The binder covers a surface of cyclic pyranopterin monophosphate synthase where a largely hydrophobic helix face runs beside the exposed edge of a β-strand. It is an 81-residue minibinder that lays its first helix against the target's helix and pairs its second strand with the target's strand. Every structure and binding effect described here is a prediction drawn from computer-built interfaces, and none has been measured.

Target sequence: MSKLSHIDKGNRPTMVDVSHKKATDRTAHARTLVEFPADVASRFSGGDIETAKGPVFVTAIIAGVMAAKRTHELIPFCHPLGLDNCNITIELDEKKRVVIDCHCKVHHRTGVEMEALTGASVAALTVYDMCKALSHEITISQTRLISKTGGKHEYHDDSA

Starting binder: MSSKEELLEKVKDVLIKKLPEEAKSGRFDPPDLVARVTIDGNKISLNLEVVDPNSEVVVDEDTEALLVIRNGDIEEVVVVR

Backbone model:
Amino acid sequence: MSKLSHIDKGNRPTMVDVSHKKATDRTAHARTLVEFPADVASRFSGGDIETAKGPVFVTAIIAGVMAAKRTHELIPFCHPLGLDNCNITIELDEKKRVVIDCHCKVHHRTGVEMEALTGASVAALTVYDMCKALSHEITISQTRLISKTGGKHEYHDDSA
Amino acid sequence: MSSKEELLEKVKDVLIKKLPEEAKSGRFDPPDLVARVTIDGNKISLNLEVVDPNSEVVVDEDTEALLVIRNGDIEEVVVVR
Repeated sequence: MSKLSHIDKGNRPTMVDVSHKKATDRTAHARTLVEFPADVASRFSGGDIETAKGPVFVTAIIAGVMAAKRTHELIPFCHPLGLDNCNITIELDEKKRVVIDCHCKVHHRTGVEMEALTGASVAALTVYDMCKALSHEITISQTRLISKTGGKHEYHDDSA
Repeated sequence: MSSKEELLEKVKDVLIKKLPEEAKSGRFDPPDLVARVTIDGNKISLNLEVVDPNSEVVVDEDTEALLVIRNGDIEEVVVVR
């Protein structure tokens, strides 16, 4: 604001002045929950959940990471991004809820919040699919952005 | 065998069996990738990194297993104890 008033003496904004469009290191963190009926959840002992299809968490992590990379194939207005990093963690919390966290990083002019949301969501769908023989009342809930950095507007959900 | 070692064996088994299928499905286009697995208590993390074809792949202190994927195939599997 004050800098603008001092620079307009024969110095118009140029392509250099659009530095806000430079590629920067950008991150995003998304979270989602998968909840089971209490009678099913009570059988979980911590660690991964094992089913006839295999270990649930490891499989869901792989599916989510792959999906985050391919977000542009699913979300029509998302551009292809070369992700520098995608990290998904899955754990049981004290209430036996499956907590899925997806962190994405890129060096680019656009953010990666959609990639983080996609990764978390597909991991959740994979948990659902592998566990659906246990119950039809599994819910996927509270899919949300926790934080993003490196863009013009940063965001952090302090309640997370 | 400790509970950590049991979890690591399950992780290795899934990665060895499943990850090449996902790469062959055409979802892994170049560039080359490194998949790193870390285990911290009951948390399992899979980190997917893009690697330069000429870069050395580094194994850090937190890496429990590492899969190097080049040209759509797993070329290297490292398990750290």

Problem: What happens when the starting binder receives V14L/K18H/S45T, with mutations in both the first helix and the second strand?

Solution: The mutant ranks far better and becomes the current lead. Binder V14 lay against target V58 and I62, and the longer leucine meets T59 and I62. K18 had no consistent partner, whereas histidine rests on target I62 and M66. On the strand, threonine turns a simple contact with target T89 into a hydrogen bond. Elsewhere, binder L7, E22 and V50 gain contacts with target P55, K69 and D84, respectively, and binder R27 moves away from the similarly charged target R70. Fuller coverage of the helix and a β-favoring threonine are both plausible benefits, but their shares cannot be separated.

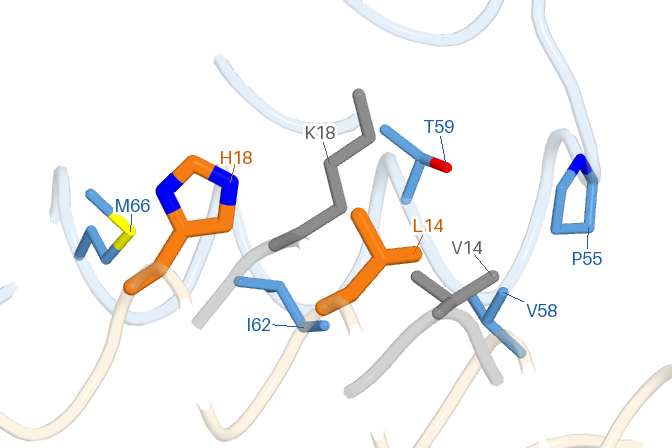
V14L and K18H near target V58, T59, I62 and M66, with old side chains in gray, new ones in orange and target residues in blue. Each close-up shows one of several predicted models, with close polar atoms joined by dashes; the discussion ignores those that don't recur across predictions.

Problem: How does L7P, early in the binder's first helix, compare with the current lead?

Solution: It ranks worse and is dropped. Leucine touches target D48, P55 and V58, while proline keeps no lasting contact. Proline is shorter and lacks the backbone NH used in helical hydrogen bonds, so lost reach and a disturbed helix could both contribute.

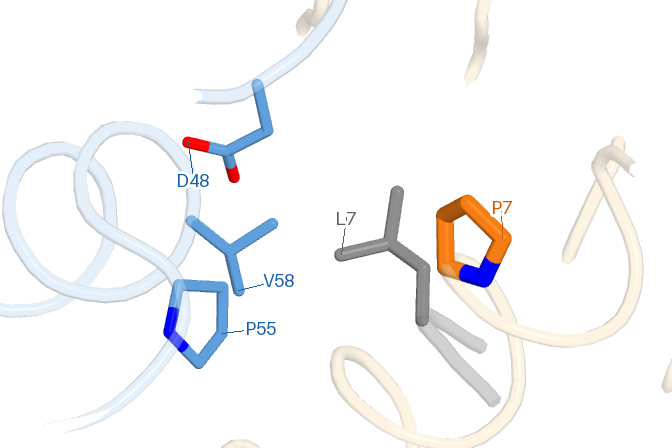
L7P beside target D48, P55 and V58.

Problem: What follows from putting aromatic residues on the second strand with K43W/L46Y?

Solution: This pair is predicted to be severely damaging. In the current lead, binder K43 lies across target T89 and E91. L46 nestles against target I61, I62 and V65 while its backbone hydrogen-bonds to I88, linking the strand pairing to the helix face. The mutant has no reliable modelled placement, so its contacts are unknown. Tyrosine may suit that hydrophobic site poorly, though tryptophan could also be responsible.

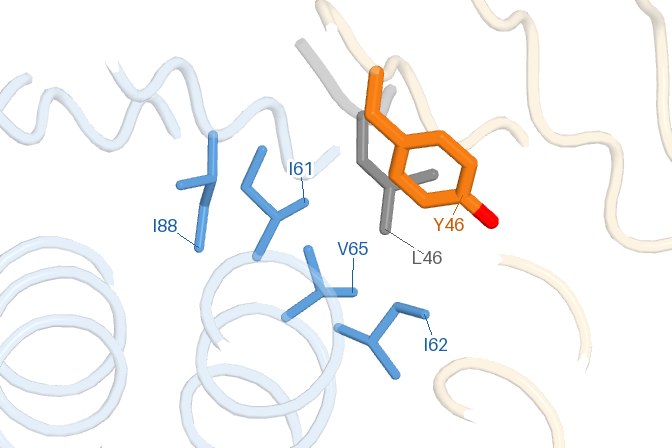
L46Y, laid onto the earlier design's pose, with target I61, I62, V65 and I88.

Problem: What does N47S do, exchanging one polar strand residue for another?

Solution: It is expected to hurt greatly. Binder N47 hydrogen-bonds to target N85, and with serine the complex can no longer be modelled with confidence. Serine can form hydrogen bonds too, but it may be too short to replace the amide here.

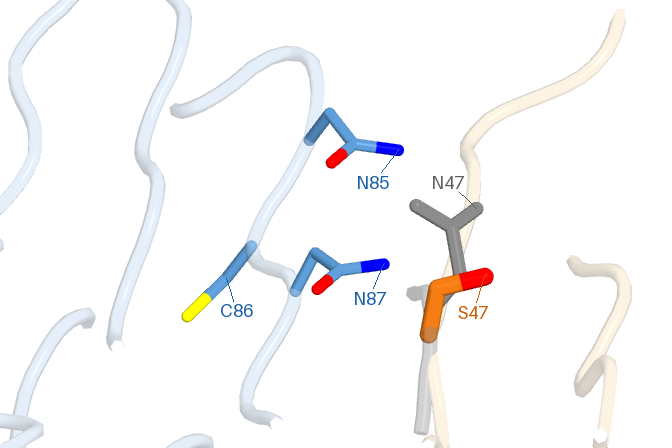
N47S opposite target N85, C86 and N87.

Problem: Where does V11I/L46Q, which alters the helix and the strand together, place?

Solution: Far below the current lead is where it ranks. Binder V11 touches target V58, and L46 occupies the patch formed by I61, I62 and V65. No dependable arrangement emerges for the mutant. Burying glutamine's polar amide among hydrocarbon side chains is a likely cost, although the larger residue at position 11 is not tested separately.

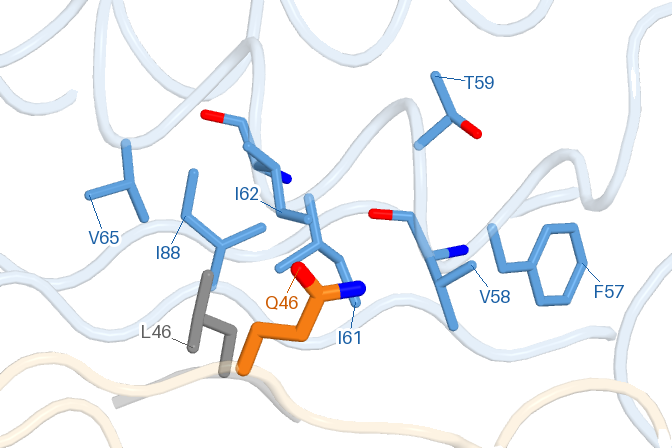
L46Q, laid onto the earlier design's pose, among target V58, I61, I62, V65 and I88.

Problem: What is the effect of removing a charge from the first helix with E22L?

Solution: The mutation is predicted to be tolerated, ranking about level with the current lead, which stays in place. Glutamate contacts target K69 and forms a salt bridge with R70. Leucine gives these up and leans on target M66. A hydrophobic contact seems able to compensate for the ion pair, perhaps because exposed salt bridges compete with water and often contribute only modestly.

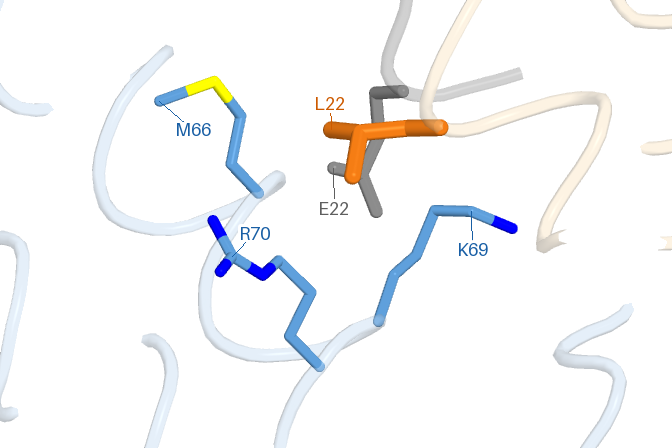
E22L near target M66, K69 and R70.

Problem: How does the first helix respond to L7Y/L19K?

Solution: The mutant ranks much worse. Binder L7 had fitted against target D48, P55 and V58, while L19 only grazed M66. The mutant's position on the target is uncertain. Tyrosine might crowd the first site, or lysine might unsettle the helix's packing, and this pairing cannot distinguish the two.

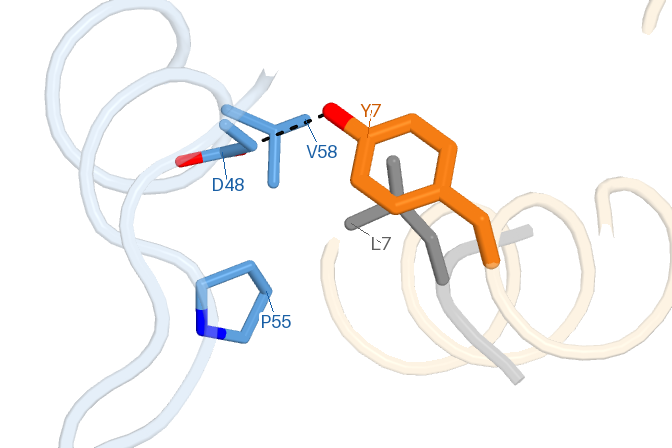
L7Y beside target D48, P55 and V58.

Problem: What comes of L48A on the binder's second strand?

Solution: It is predicted to be highly damaging. Leucine presses against target V65 while its backbone hydrogen-bonds to C86, and the alanine mutant yields no trustworthy complex. Alanine has the same backbone groups, so the likely loss is the hydrophobic bulk that covers V65 and helps hold the strand in position.

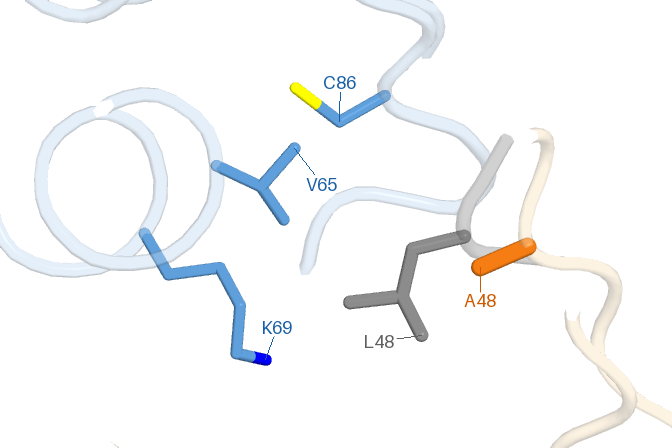
L48A, laid onto the earlier design's pose, with target V65, K69 and C86.

Problem: How does the binder fare when E22R/L46K/E49Q shifts it toward positive charge?

Solution: The combination is expected to hurt badly. In the current lead, binder E22 pairs with target R70, L46 sits among hydrophobic residues, and E49 just brushes target D84 and N85. No convincing binding mode is found for the mutant. Arginine could repel R70 and burying lysine would be costly, but no individual mutation can be assigned the blame.

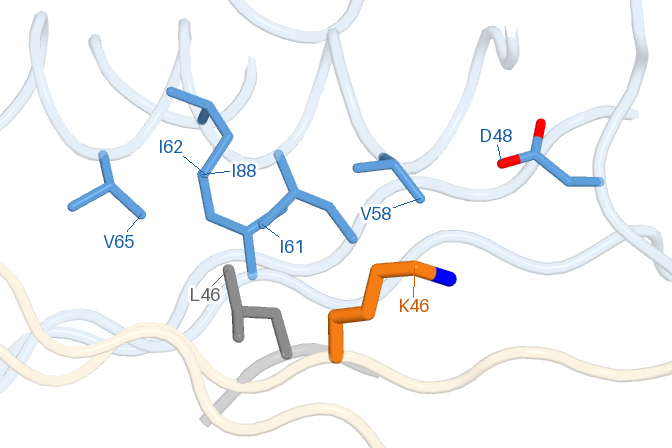
L46K among target V58, I61, I62, V65 and I88.

Problem: What does E22R do on its own?

Solution: It ranks worse, so glutamate stays. Arginine touches target M66 and R70, but the salt bridge gives way to neighboring positive charges, and binder L46 loses its contact with target V65. Since leucine was tolerated here, repulsion is a better explanation than the missing salt bridge alone. The decline is smaller than in the preceding mutant, suggesting that L46K or E49Q added harm there.

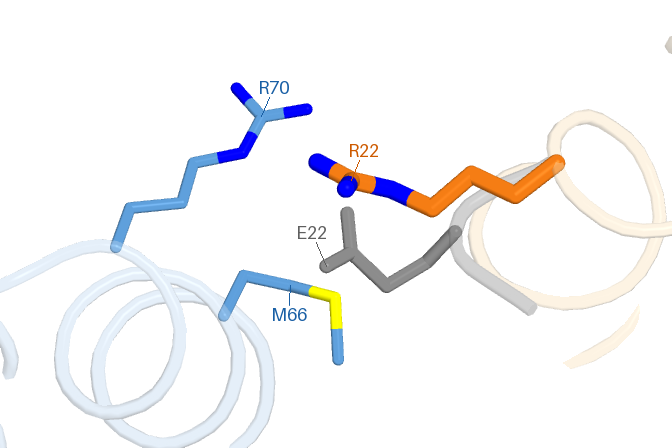
E22R near target M66 and R70, with the old binder laid onto the new pose.

Problem: What happens when L46G removes a side chain from the middle of the second strand?

Solution: The mutant ranks far worse, and its docking is unresolved. Glycine has nothing to set against target I61, I62 and V65, and its flexibility may loosen the backbone pairing with I88. This isolated mutation supports the inference that leucine's fit matters, in keeping with the mutants carrying tyrosine, glutamine or lysine here.

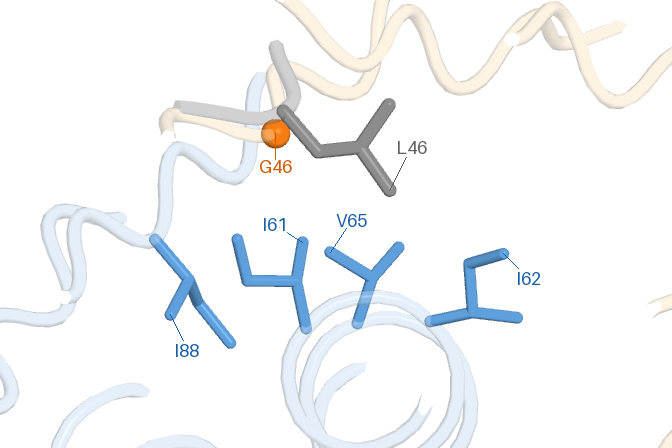
L46G facing target I61, I62, V65 and I88.

Problem: How does V11A, a smaller residue in the first helix, compare?

Solution: It is expected to help, and the mutant becomes the current lead. Valine sat against target V58, whereas alanine only skims V58 and I62. The contacts alone do not explain the gain. Alanine favors helices more than β-branched valine or isoleucine does, and it may also let the two helices settle together more easily.

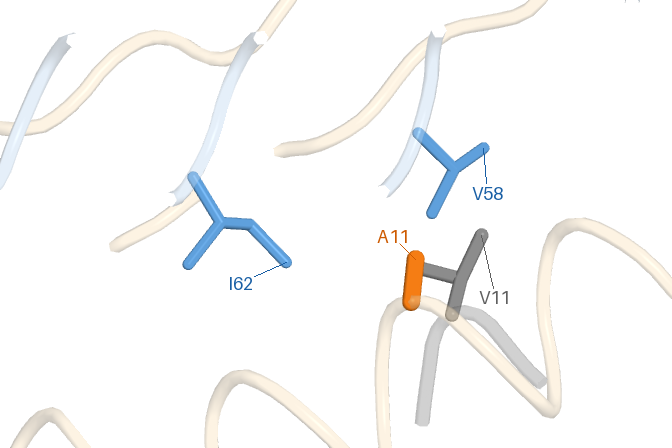
V11A next to target V58 and I62.

Problem: With A11 in place, what results from L15W/R27H, in the first helix and the loop after it?

Solution: The prediction is a large disadvantage. Binder L15 touched target I62, and tryptophan spreads over both V58 and I62, while binder I44 gains contact with target I61. In the current lead's model, R27 lies against target K69 and R70, close to the latter's positive charge, and forms a salt bridge with E73. Histidine holds no stable contact. The lost loop interactions or the bulk of tryptophan could be at fault, and the added contacts do not make up the difference.

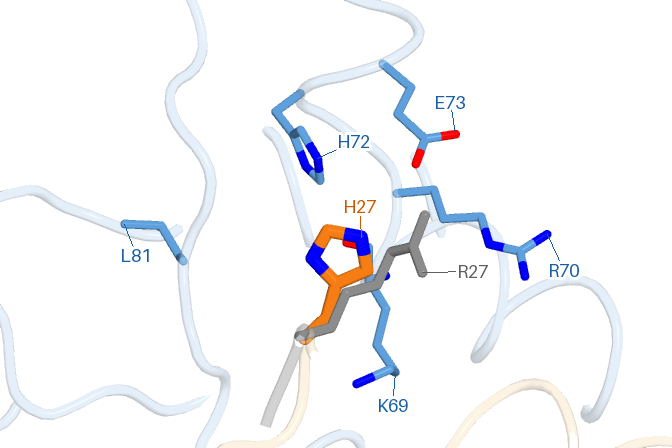
R27H near target K69, R70 and E73.

Problem: What about L15M/R27K at the same positions?

Solution: This pair is predicted to be advantageous and becomes the current lead. Methionine preserves the contact with target I62, and binder H18 regains its own contact with that residue. Lysine gives up arginine's interactions, including the E73 salt bridge, and sits near the positive charge of target K69. Losing that bridge therefore seems insufficient to explain the histidine mutant's decline. Flexible methionine may fit more comfortably around I62, but neither mutation is tested alone.

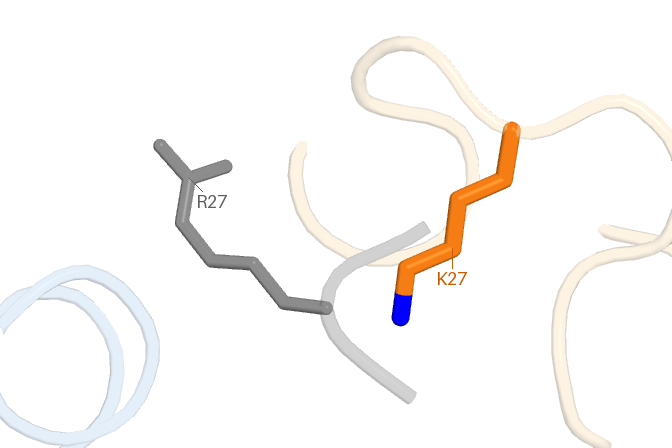
R27K, with the old binder laid onto the new pose and no target residue close enough to be drawn.

Problem: What is the consequence of L48R on the second strand?

Solution: It is expected to hurt substantially and is not kept. Leucine's contact with target V65 and backbone bond to C86 give way to a complex that cannot be placed reliably. Arginine would bring a charge to a hydrophobic site near target K69. Together with the alanine result, this suggests that position 48 needs both bulk and nonpolar character.

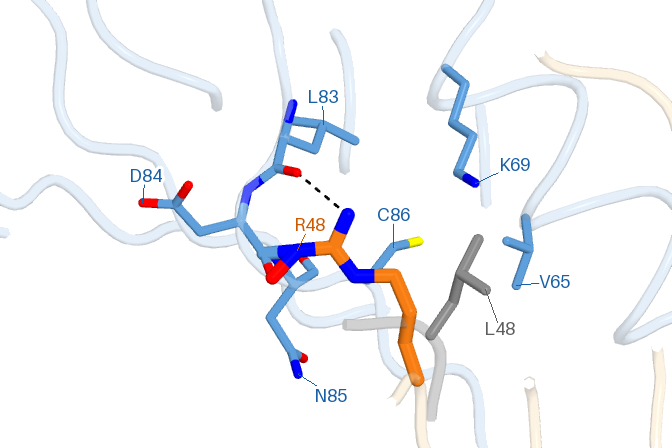
L48R near target V65, K69, D84 and C86.

Problem: How does L14M/L46F fare, keeping both positions hydrophobic?

Solution: It ranks well below the current lead, by a wide margin. Binder L14 covers target V58, T59 and I62, and L46 meets I62 from the strand side, along with I61 and V65. The mutant gives no credible pose. Shape may matter as much as hydrophobicity around I62, though either substitution could cause the loss.

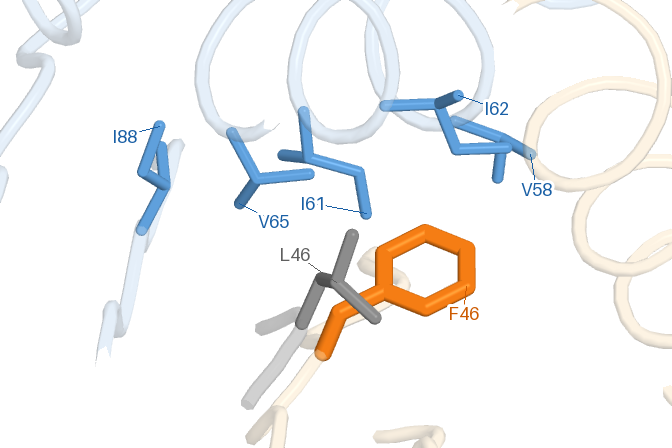
L46F, laid onto the earlier design's pose, with target V58, I61, I62, V65 and I88.

Problem: What happens when that phenylalanine comes with different partners, in E22Q/L46F/N47M?

Solution: This mutant is predicted to be strongly damaging, and the current lead stands. F46 retains leucine's contacts and the backbone bond to target I88. Q22 touches target M66 but loses K69 and the R70 salt bridge, and M47 rests against target N85 without the hydrogen bond. Binder I44 gains target I61, and binder K27 comes up against the like charge of R70. Meanwhile, binder L7 loses target P55, and M15 and H18 both lose I62. The ring may be nudging the binder's helix away, but the lost N85 bond is also a suspect, given the serine result.

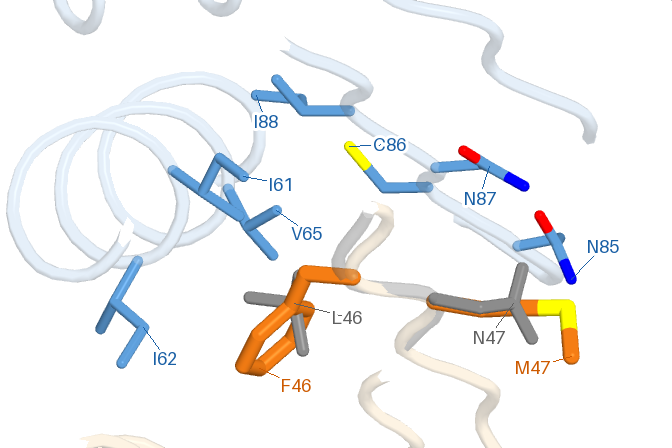
L46F and N47M with target I61, I62, V65, N85 and I88.

The best design overall carries V11A/V14L/L15M/K18H/R27K/S45T. It ranks far better than the starting binder, and its interface is modelled with confidence.

Final binder: MSSKEELLEKAKDLMIKHLPEEAKSGKFDPPDLVARVTIDGNKITLNLEVVDPNSEVVVDEDTEALLVIRNGDIEEVVVVR

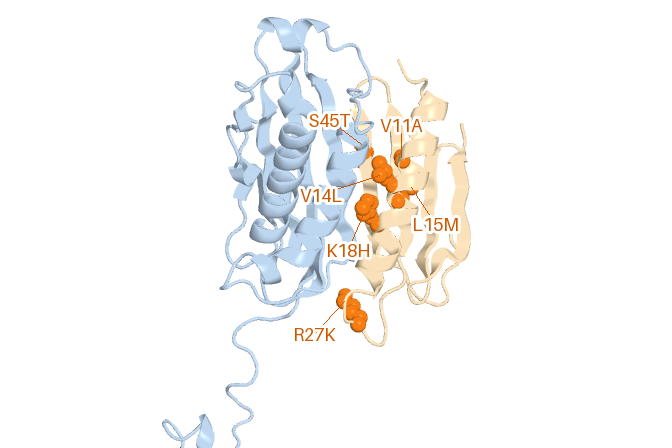
The whole final complex, with the target in pale blue, the binder in pale orange and side chains that differ from the start as orange spheres.

The predictions favor a binder that pairs with the target's strand edge while covering the adjacent helix. Binder I44, L46, L48 and V50 make backbone hydrogen bonds to target I90, I88, C86 and D84, respectively. Leucines at 46 and 48 suit the hydrophobic patch around target I61, I62 and V65, while polar T45 and N47 supply hydrogen bonds to target T89 and N85.

On the binder's helix, the predictions favor leucine at 7 and a small alanine at 11. L14, M15 and H18 gather around target I62, although each was introduced alongside other mutations. Position 22 accepts glutamate or leucine. The changes to avoid are proline at 7, positive charge at 22, a shortened side chain at 47, glycine at 46, and alanine or arginine at 48. Polar, charged or aromatic residues at 46 also look unfavorable, though that evidence comes only from combined mutations.